The target, from 50S ribosomal protein L6: MVENLVTGVTQGFKKELDITGVGYRANMQGNTLRLALGYSHDVSYEQPAGIKITTPSARNDVIVIEGNDAQQVGQVAAEIREFRGPEPYKGKGVRYRGEFIFRKEGKKK

The starting binder, a nanobody numbered sequentially along its chain: QVQLQESGGGLVQPGGSLRLSCAASGTDFSTSMVGWYRQAPGKERELVASISSYGNKAYAESVEGRFTISRDNVKNTLYLQMNSLKPEDTAMYYCRDSNTDSWGQGTQVTVSS

Backbone model:
Amino acid sequence: MVENLVTGVTQGFKKELDITGVGYRANMQGNTLRLALGYSHDVSYEQPAGIKITTPSARNDVIVIEGNDAQQVGQVAAEIREFRGPEPYKGKGVRYRGEFIFRKEGKKK
Amino acid sequence: QVQLQESGGGLVQPGGSLRLSCAASGTDFSTSMVGWYRQAPGKERELVASISSYGNKAYAESVEGRFTISRDNVKNTLYLQMNSLKPEDTAMYYCRDSNTDSWGQGTQVTVSS
């Protein structure tokens, strides 16, 4: 109760990503985020300065990005999502937590 | 509007090197996430390397340590230095600007013994 003012001064920014797809996963290996996203090879992303990336889920299907610069945190989340964004026809990919994905019936551009 | 032009592909022996370039107009690479993708026949297009506006880099595991992505913001040009090339690197290589969802027409890299 008496310590709440210190916590308020040091709050950071956070984005969370969810991974959907059989065999899709991500985990930290030292300072490198390694993503299996259904390509023939995993993707390696070096954790940027000022950013802390963690993979807290036992299933390796969640990525948490934290930092003190909200623009940088959002940019890093967007960069990682771009490696394989959610596919409207298949639904697999990396999405922001809580992101609604409209699924198409497979007959569209 | 946005135009991306790749160059630097060609035929090279295993173990050789190539440097790909992607010159851009209508977009500013210094504020964009840009990268190289490749597509071999019968395979989907997949990420090779990317560099963000903050300078953050990603690589396909299979090219890490052999390929280096870089950007010249003055020339608005993206590069991929490819060393220790293998036959498995044979593909059409595309430049992409993710901020504008723009692609170049590609440059062919063929590594044959």

The site spans a target helix carrying Gln72, Gln75, Glu79, Glu82 and Phe83, and a neighbouring loop and strand from Tyr39 to Pro48. The nanobody's CDR loops meet the helix, while CDR2 and framework residues lie along the loop and strand.

All structures and outcomes are computed, not measured, with each effect judged by how the modelled interfaces score. Each trial alters the best design so far, called the template, and is compared with it.

## Trial 1: positions 52 and 58

What does arginine do in place of both Ser52 and Ala58 in CDR2? Predicted binding is far weaker. In the template, Ser52 hydrogen-bonds to target Glu79, and Ala58 rests against target Tyr45 and Phe83. The variant cannot be placed reliably, perhaps because two long side chains crowd this patch.

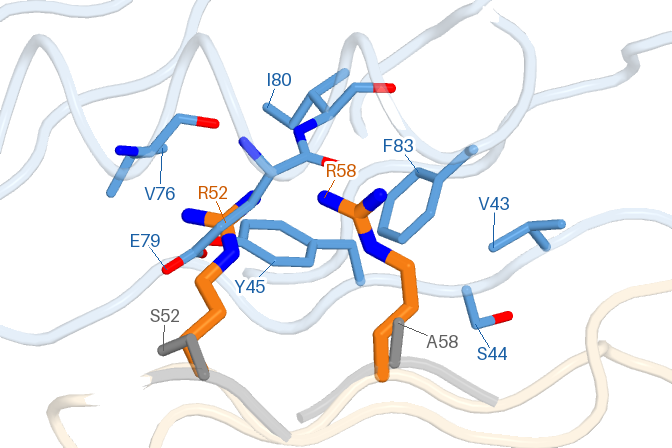
Arginine in place of Ser52 and Ala58, overlaid on the template's pose near Tyr45, Glu79 and Phe83, with old side chains gray, new ones orange and target residues blue. Throughout, dashed lines are the polar contacts of just the one model drawn; a bond that most other predictions lack is treated as absent in the text.

## Trial 2: position 53

Does threonine in place of Ser53 in CDR2 matter? It is predicted to impair binding greatly. Either residue only grazes target Gln75, but binder Asn56 loses its hydrogen bond to target Glu79, while binder Tyr54 gains one to the backbone of target Gln72. The added methyl group may shift the loop.

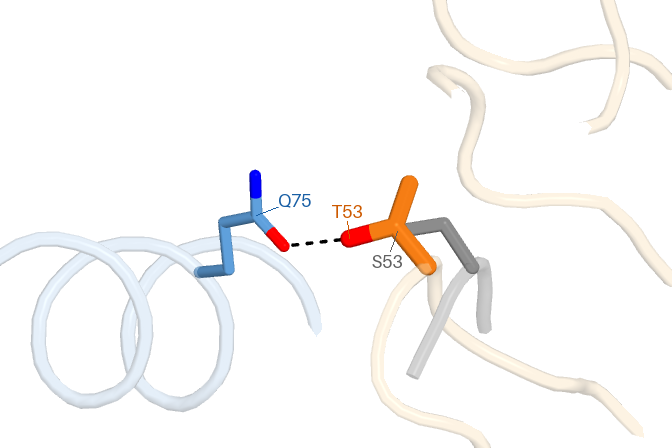
Threonine in place of Ser53, beside target Gln75.

## Trial 3: positions 50 and 98

What about glycine in place of Ser50 in CDR2, with lysine in place of Ser98 in CDR3? Predicted affinity is much lower. Ser50 brushes target Phe83 and Ser98 lies against target Glu82. Lysine could in principle pair with that glutamate, but no dependable complex emerges.

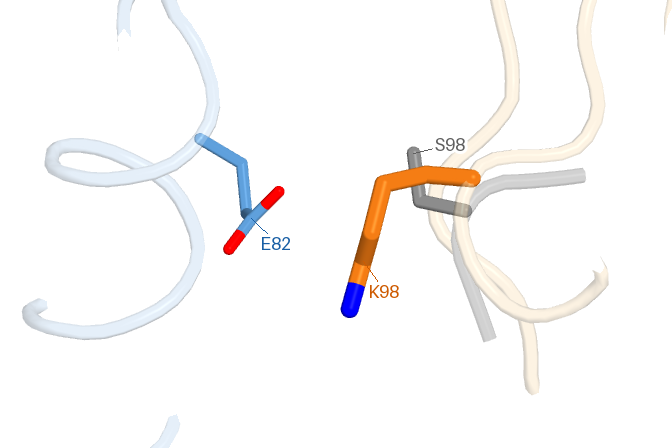
Lysine in place of Ser98, beside target Glu82.

## Trial 4: position 57

How does tyrosine fare in place of Lys57 in CDR2? It is far inferior by the score. The lysine only skims target Ser44, Tyr45 and Glu46, and the variant's placement is uncertain, so the contacts do not explain the drop.

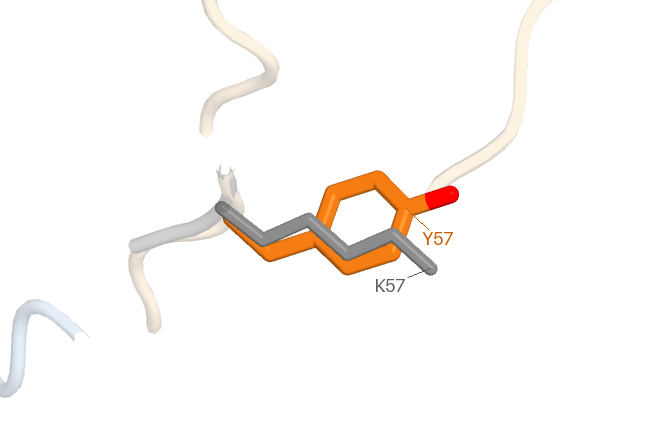
Tyrosine in place of Lys57, with no target residue near enough to draw.

## Trial 5: positions 50 and 98

What follows from arginine in place of Ser50 and isoleucine in place of Ser98? The pair is expected to reduce affinity sharply. No trustworthy pose is found. The serines sit by target Phe83 and Glu82, respectively, where room for bulk may be limited.

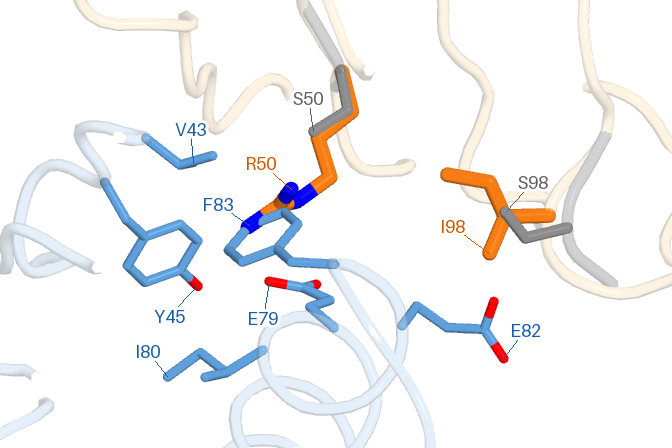
Arginine in place of Ser50 and isoleucine in place of Ser98, overlaid on the template's pose near target Glu82 and Phe83.

## Trial 6: positions 54 and 57

How does CDR2 respond to phenylalanine in place of Tyr54 and proline in place of Lys57? Predicted binding is much weaker. Tyr54 leans on target Gln72 and Gln75, whereas the variant has no well-defined position. Proline may distort the backbone, though the lost hydroxyl could also matter.

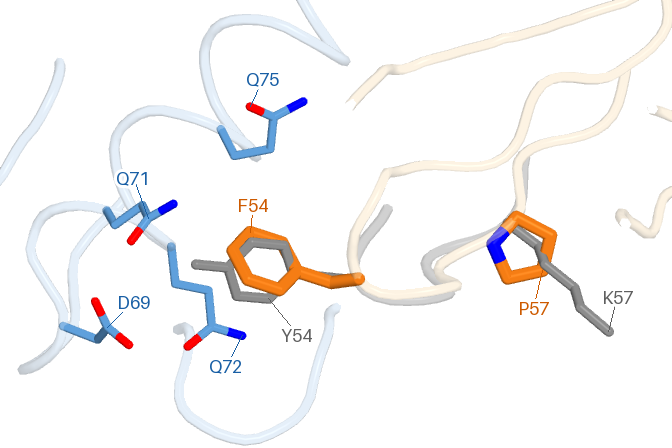
Phenylalanine in place of Tyr54 and proline in place of Lys57, with target Gln72 and Gln75.

## Trial 7: positions 54 and 98

What about leucine in place of Tyr54, with alanine in place of Ser98? Predicted affinity is higher, and this becomes the template. Leu54 keeps the contact with target Gln75 but not Gln72, and Ala98 still meets target Glu82. The contacts do not explain the gain, and neither change can be credited alone.

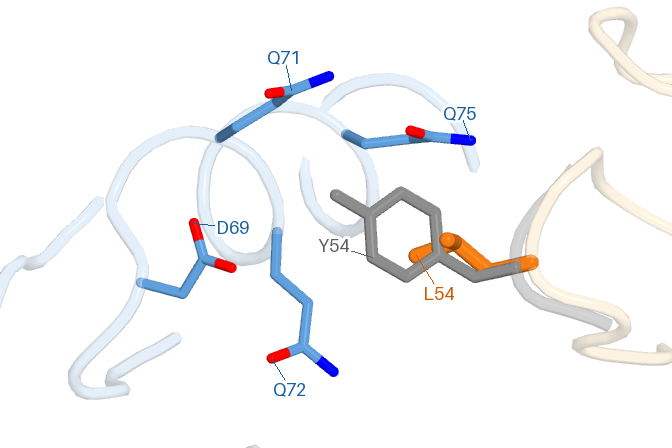
Leucine in place of Tyr54, near target Gln72 and Gln75.

## Trial 8: position 33

What does isoleucine do in place of Met33 in CDR1? It is predicted to improve binding and is carried forward. Both residues touch target Glu79 and Glu82, but isoleucine trades target Phe83 for Ala78. Binder Leu54 also settles against target Gln72, and binder Asn56 against target Glu79. The stiffer, branched side chain may seat the loops more snugly on the helix.

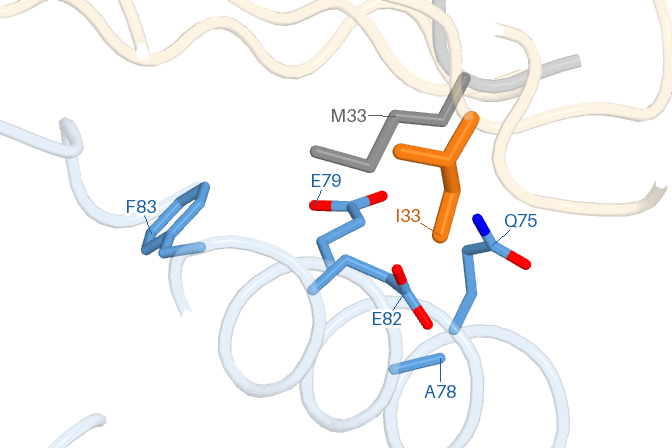
Isoleucine in place of Met33, with target Ala78, Glu79, Glu82 and Phe83.

## Trial 9: position 56

How does leucine fare in place of Asn56 in CDR2? It is expected to reduce affinity greatly, and the complex becomes uncertain. Asn56 nestles among target Tyr45, Pro48 and Glu79, hydrogen-bonding to the glutamate. Leucine is similar in size but cannot make that bond, which suggests that polarity matters here.

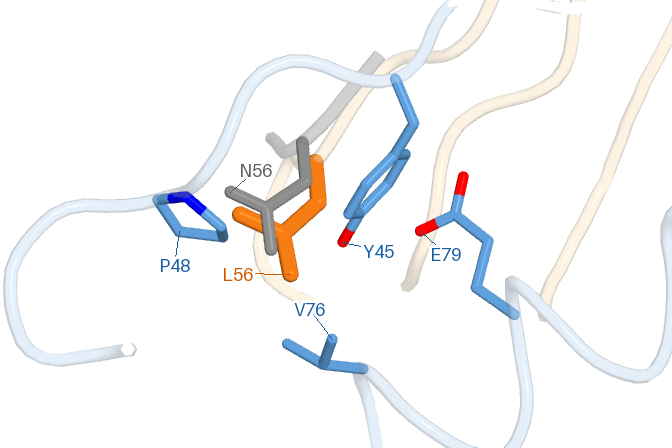
Leucine in place of Asn56, with target Tyr45, Pro48 and Glu79.

## Trial 10: positions 52 and 56

What follows from glutamate in place of Ser52 and isoleucine in place of Asn56? Predicted affinity is far lower, with no reliable pose. Both original side chains hydrogen-bond to target Glu79. Removing these donors and putting a negative charge beside that acid may both contribute.

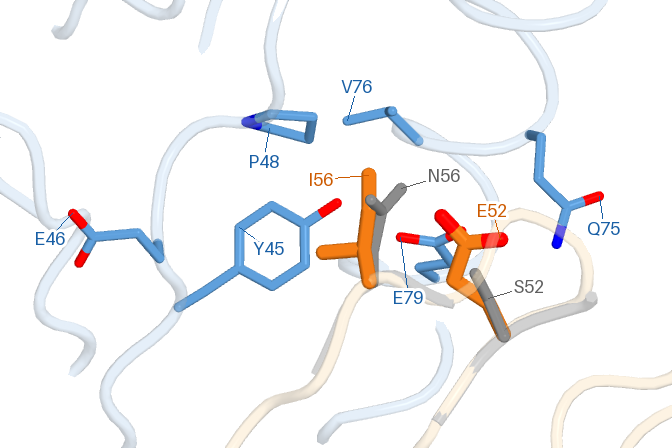
Glutamate in place of Ser52 and isoleucine in place of Asn56, overlaid on the template's pose near target Tyr45 and Glu79.

## Trial 11: positions 53 and 59

How does CDR2 respond to threonine in place of Ser53 and arginine in place of Tyr59? The variant is inferior by the score. Arg59 keeps the backbone hydrogen bond to target Ser44 and adds a salt bridge to target Glu46, but binder Glu64 loses its own bond to Ser44. Thr53, still marginal to target Gln75, was unfavorable alone and may be responsible.

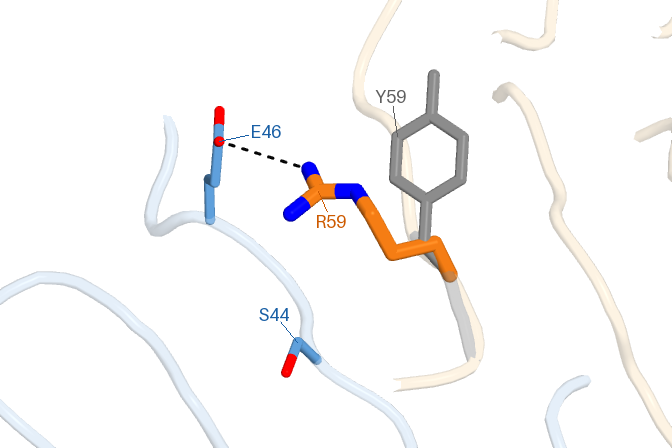
Arginine in place of Tyr59, with target Ser44 and Glu46.

## Trial 12: positions 33 and 54

What about valine in place of Ile33, with glutamate in place of Leu54? Together they are predicted to impair binding severely. The shorter Val33 reaches target Glu79 but loses Ala78 and Glu82, while Glu54 retains target Gln75 but loses Gln72. Binder Asn56 also fits less closely against target Glu79, suggesting a looser hold on the helix.

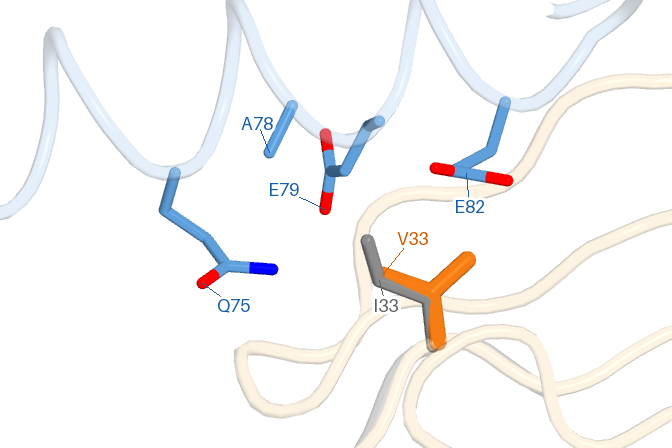
Valine in place of Ile33, with target Ala78, Glu79 and Glu82.

## Trial 13: positions 52 and 54

What do proline in place of Ser52 and alanine in place of Leu54 do? Predicted binding is far weaker. Pro52 touches target Glu79 without serine's hydrogen bond, and Ala54 gives up leucine's close fit with target Gln72 and Gln75. A constrained backbone or the lost packing could be the cause.

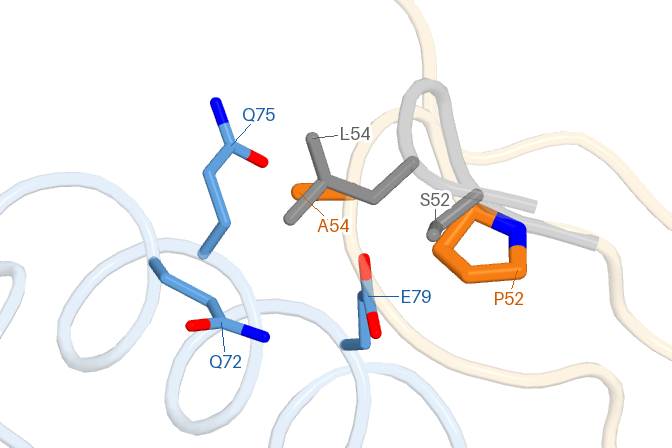
Proline in place of Ser52 and alanine in place of Leu54, with target Gln72, Gln75 and Glu79.

## Trial 14: positions 52 and 59

How do alanine in place of Ser52 and glycine in place of Tyr59 fare? By the score, the pair is far inferior. Ala52 meets target Glu79 with no hydrogen bond, and binder Asn56 loses its packing there. Gly59 preserves the backbone bond to target Ser44, but binder Glu64 no longer bonds to that serine. Glycine may leave its strand too flexible.

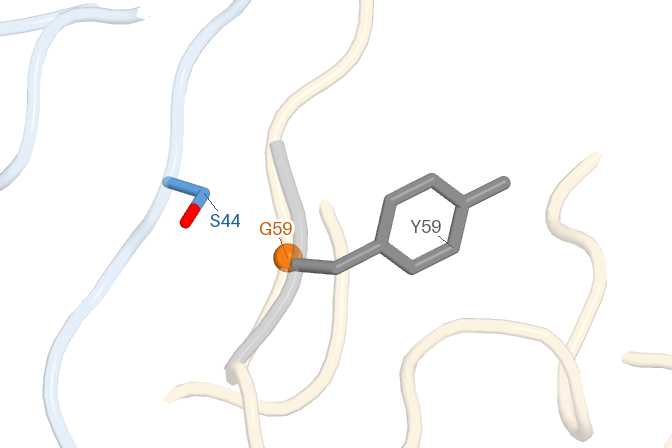
Glycine in place of Tyr59, beside target Ser44.

## Trial 15: positions 33 and 98

What follows from tryptophan in place of Ile33 and leucine in place of Ala98? Predicted affinity is much lower, and the binder finds no convincing position. Both original residues rest on target Glu82, so enlarging them together may overfill the space beside the helix.

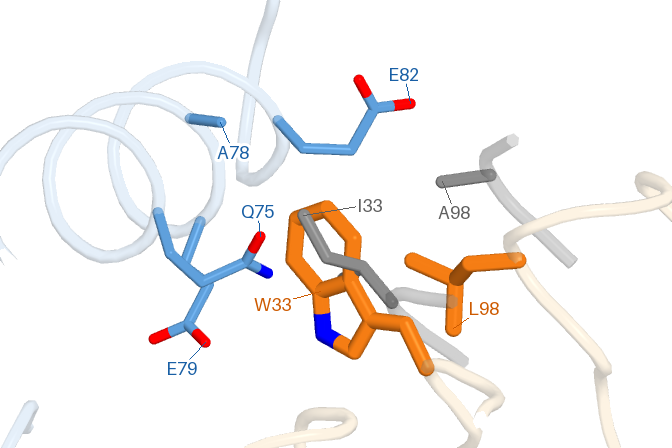
Tryptophan in place of Ile33 and leucine in place of Ala98, with target Ala78, Glu79 and Glu82.

## Trial 16: positions 52 and 98

What about glycine in place of Ser52, with serine in place of Ala98? The pair is expected to enhance affinity, and both changes enter the template. The restored Ser98 still contacts target Glu82. Gly52 scarcely reaches target Glu79, so serine's hydrogen bond appears dispensable. Glycine may give the loop room or freedom, though its effect is not isolated.

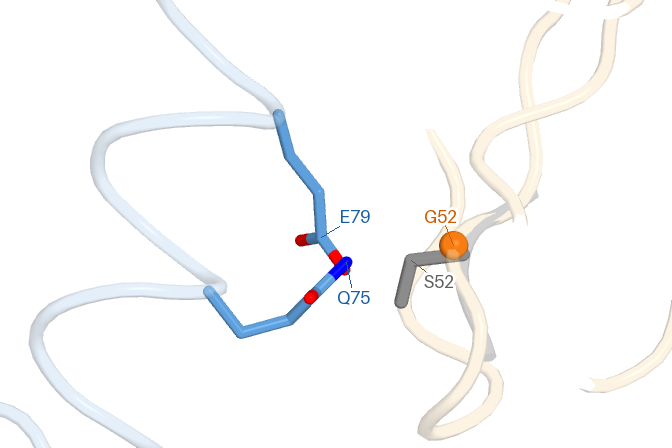
Glycine in place of Ser52, near target Gln75 and Glu79.

## Trial 17: positions 57 and 59

What does alanine do in place of both Lys57 and Tyr59? Predicted binding is much weaker. Position 57 still skims the target strand and position 59 keeps its backbone bond to target Ser44, but binder Asn56 loses its packing against target Glu79. The longer side chains may help shape CDR2.

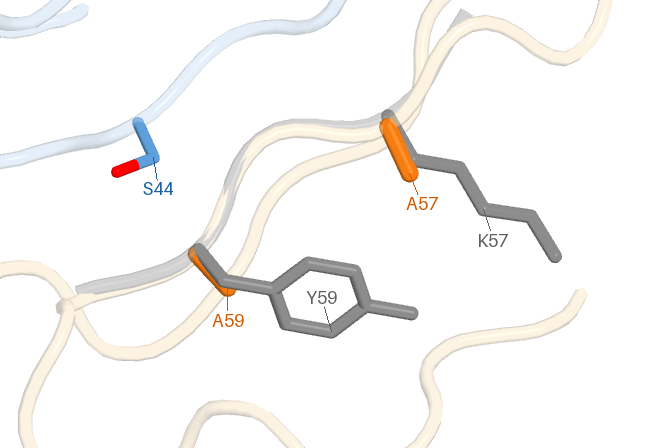
Alanine in place of Lys57 and Tyr59, with target Ser44.

## Trial 18: position 33

How does tyrosine fare in place of Ile33? It is predicted to impair binding. Tyr33 keeps target Glu79 and Glu82 but loses Ala78. Binder Ser53 gains hydrogen bonds to target Glu79, and binder Glu44 meets target Tyr39. However, binder Leu47, Leu54 and Asn56 lose contact with target Tyr39, Gln75 and Tyr45, respectively, as if the ring tilts the nanobody.

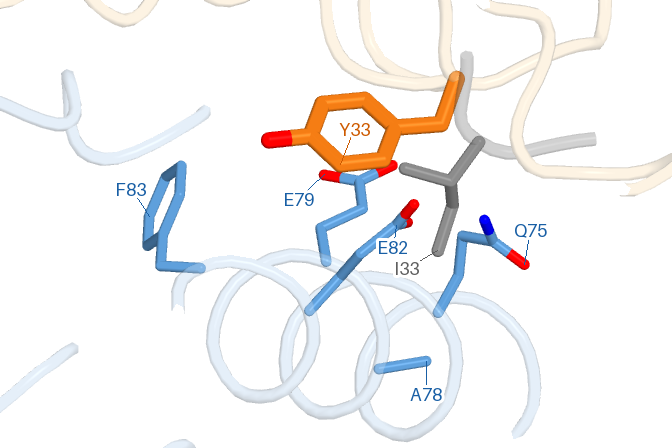
Tyrosine in place of Ile33, with target Ala78, Glu79 and Glu82.

## The resulting design

The best design overall comes from trial 16: QVQLQESGGGLVQPGGSLRLSCAASGTDFSTSIVGWYRQAPGKERELVASIGSLGNKAYAESVEGRFTISRDNVKNTLYLQMNSLKPEDTAMYYCRDSNTDSWGQGTQVTVSS

It has isoleucine in place of Met33, glycine in place of Ser52 and leucine in place of Tyr54. Its predicted binding is far stronger than the starting design's, and its interface is modelled with confidence.

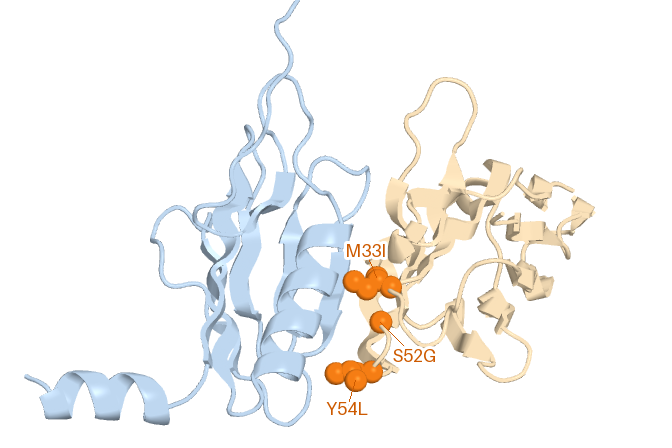
The final complex, with the target pale blue, the binder pale orange and the changed side chains as orange spheres.

## What the predictions favor

Against the target helix, the predictions favor medium-sized aliphatic side chains: isoleucine at binder position 33 and, less certainly, leucine at 54. They also favor glycine at 52, serine at 53, a small residue at 98, and asparagine at 56 to hydrogen-bond with target Glu79.

Along the target strand, binder Ala58 fits against target Tyr45 and Phe83, and binder Tyr59 pairs its backbone with target Ser44. Several untested positions also carry the interface. Binder Glu44, Glu61 and Arg96 form salt bridges with target Arg84, Arg34 and Glu82, respectively. Binder Glu46 and Glu64 hydrogen-bond to target Ser40 and Ser44, and binder Leu47 covers a hydrophobic patch.

The predictions argue against aromatic rings at binder position 33, hydrophobic replacements at 56 and replacing Lys57. On the weaker evidence of paired changes, they also favor keeping Tyr59 and avoiding bulk at 50, 52, 58 and 98.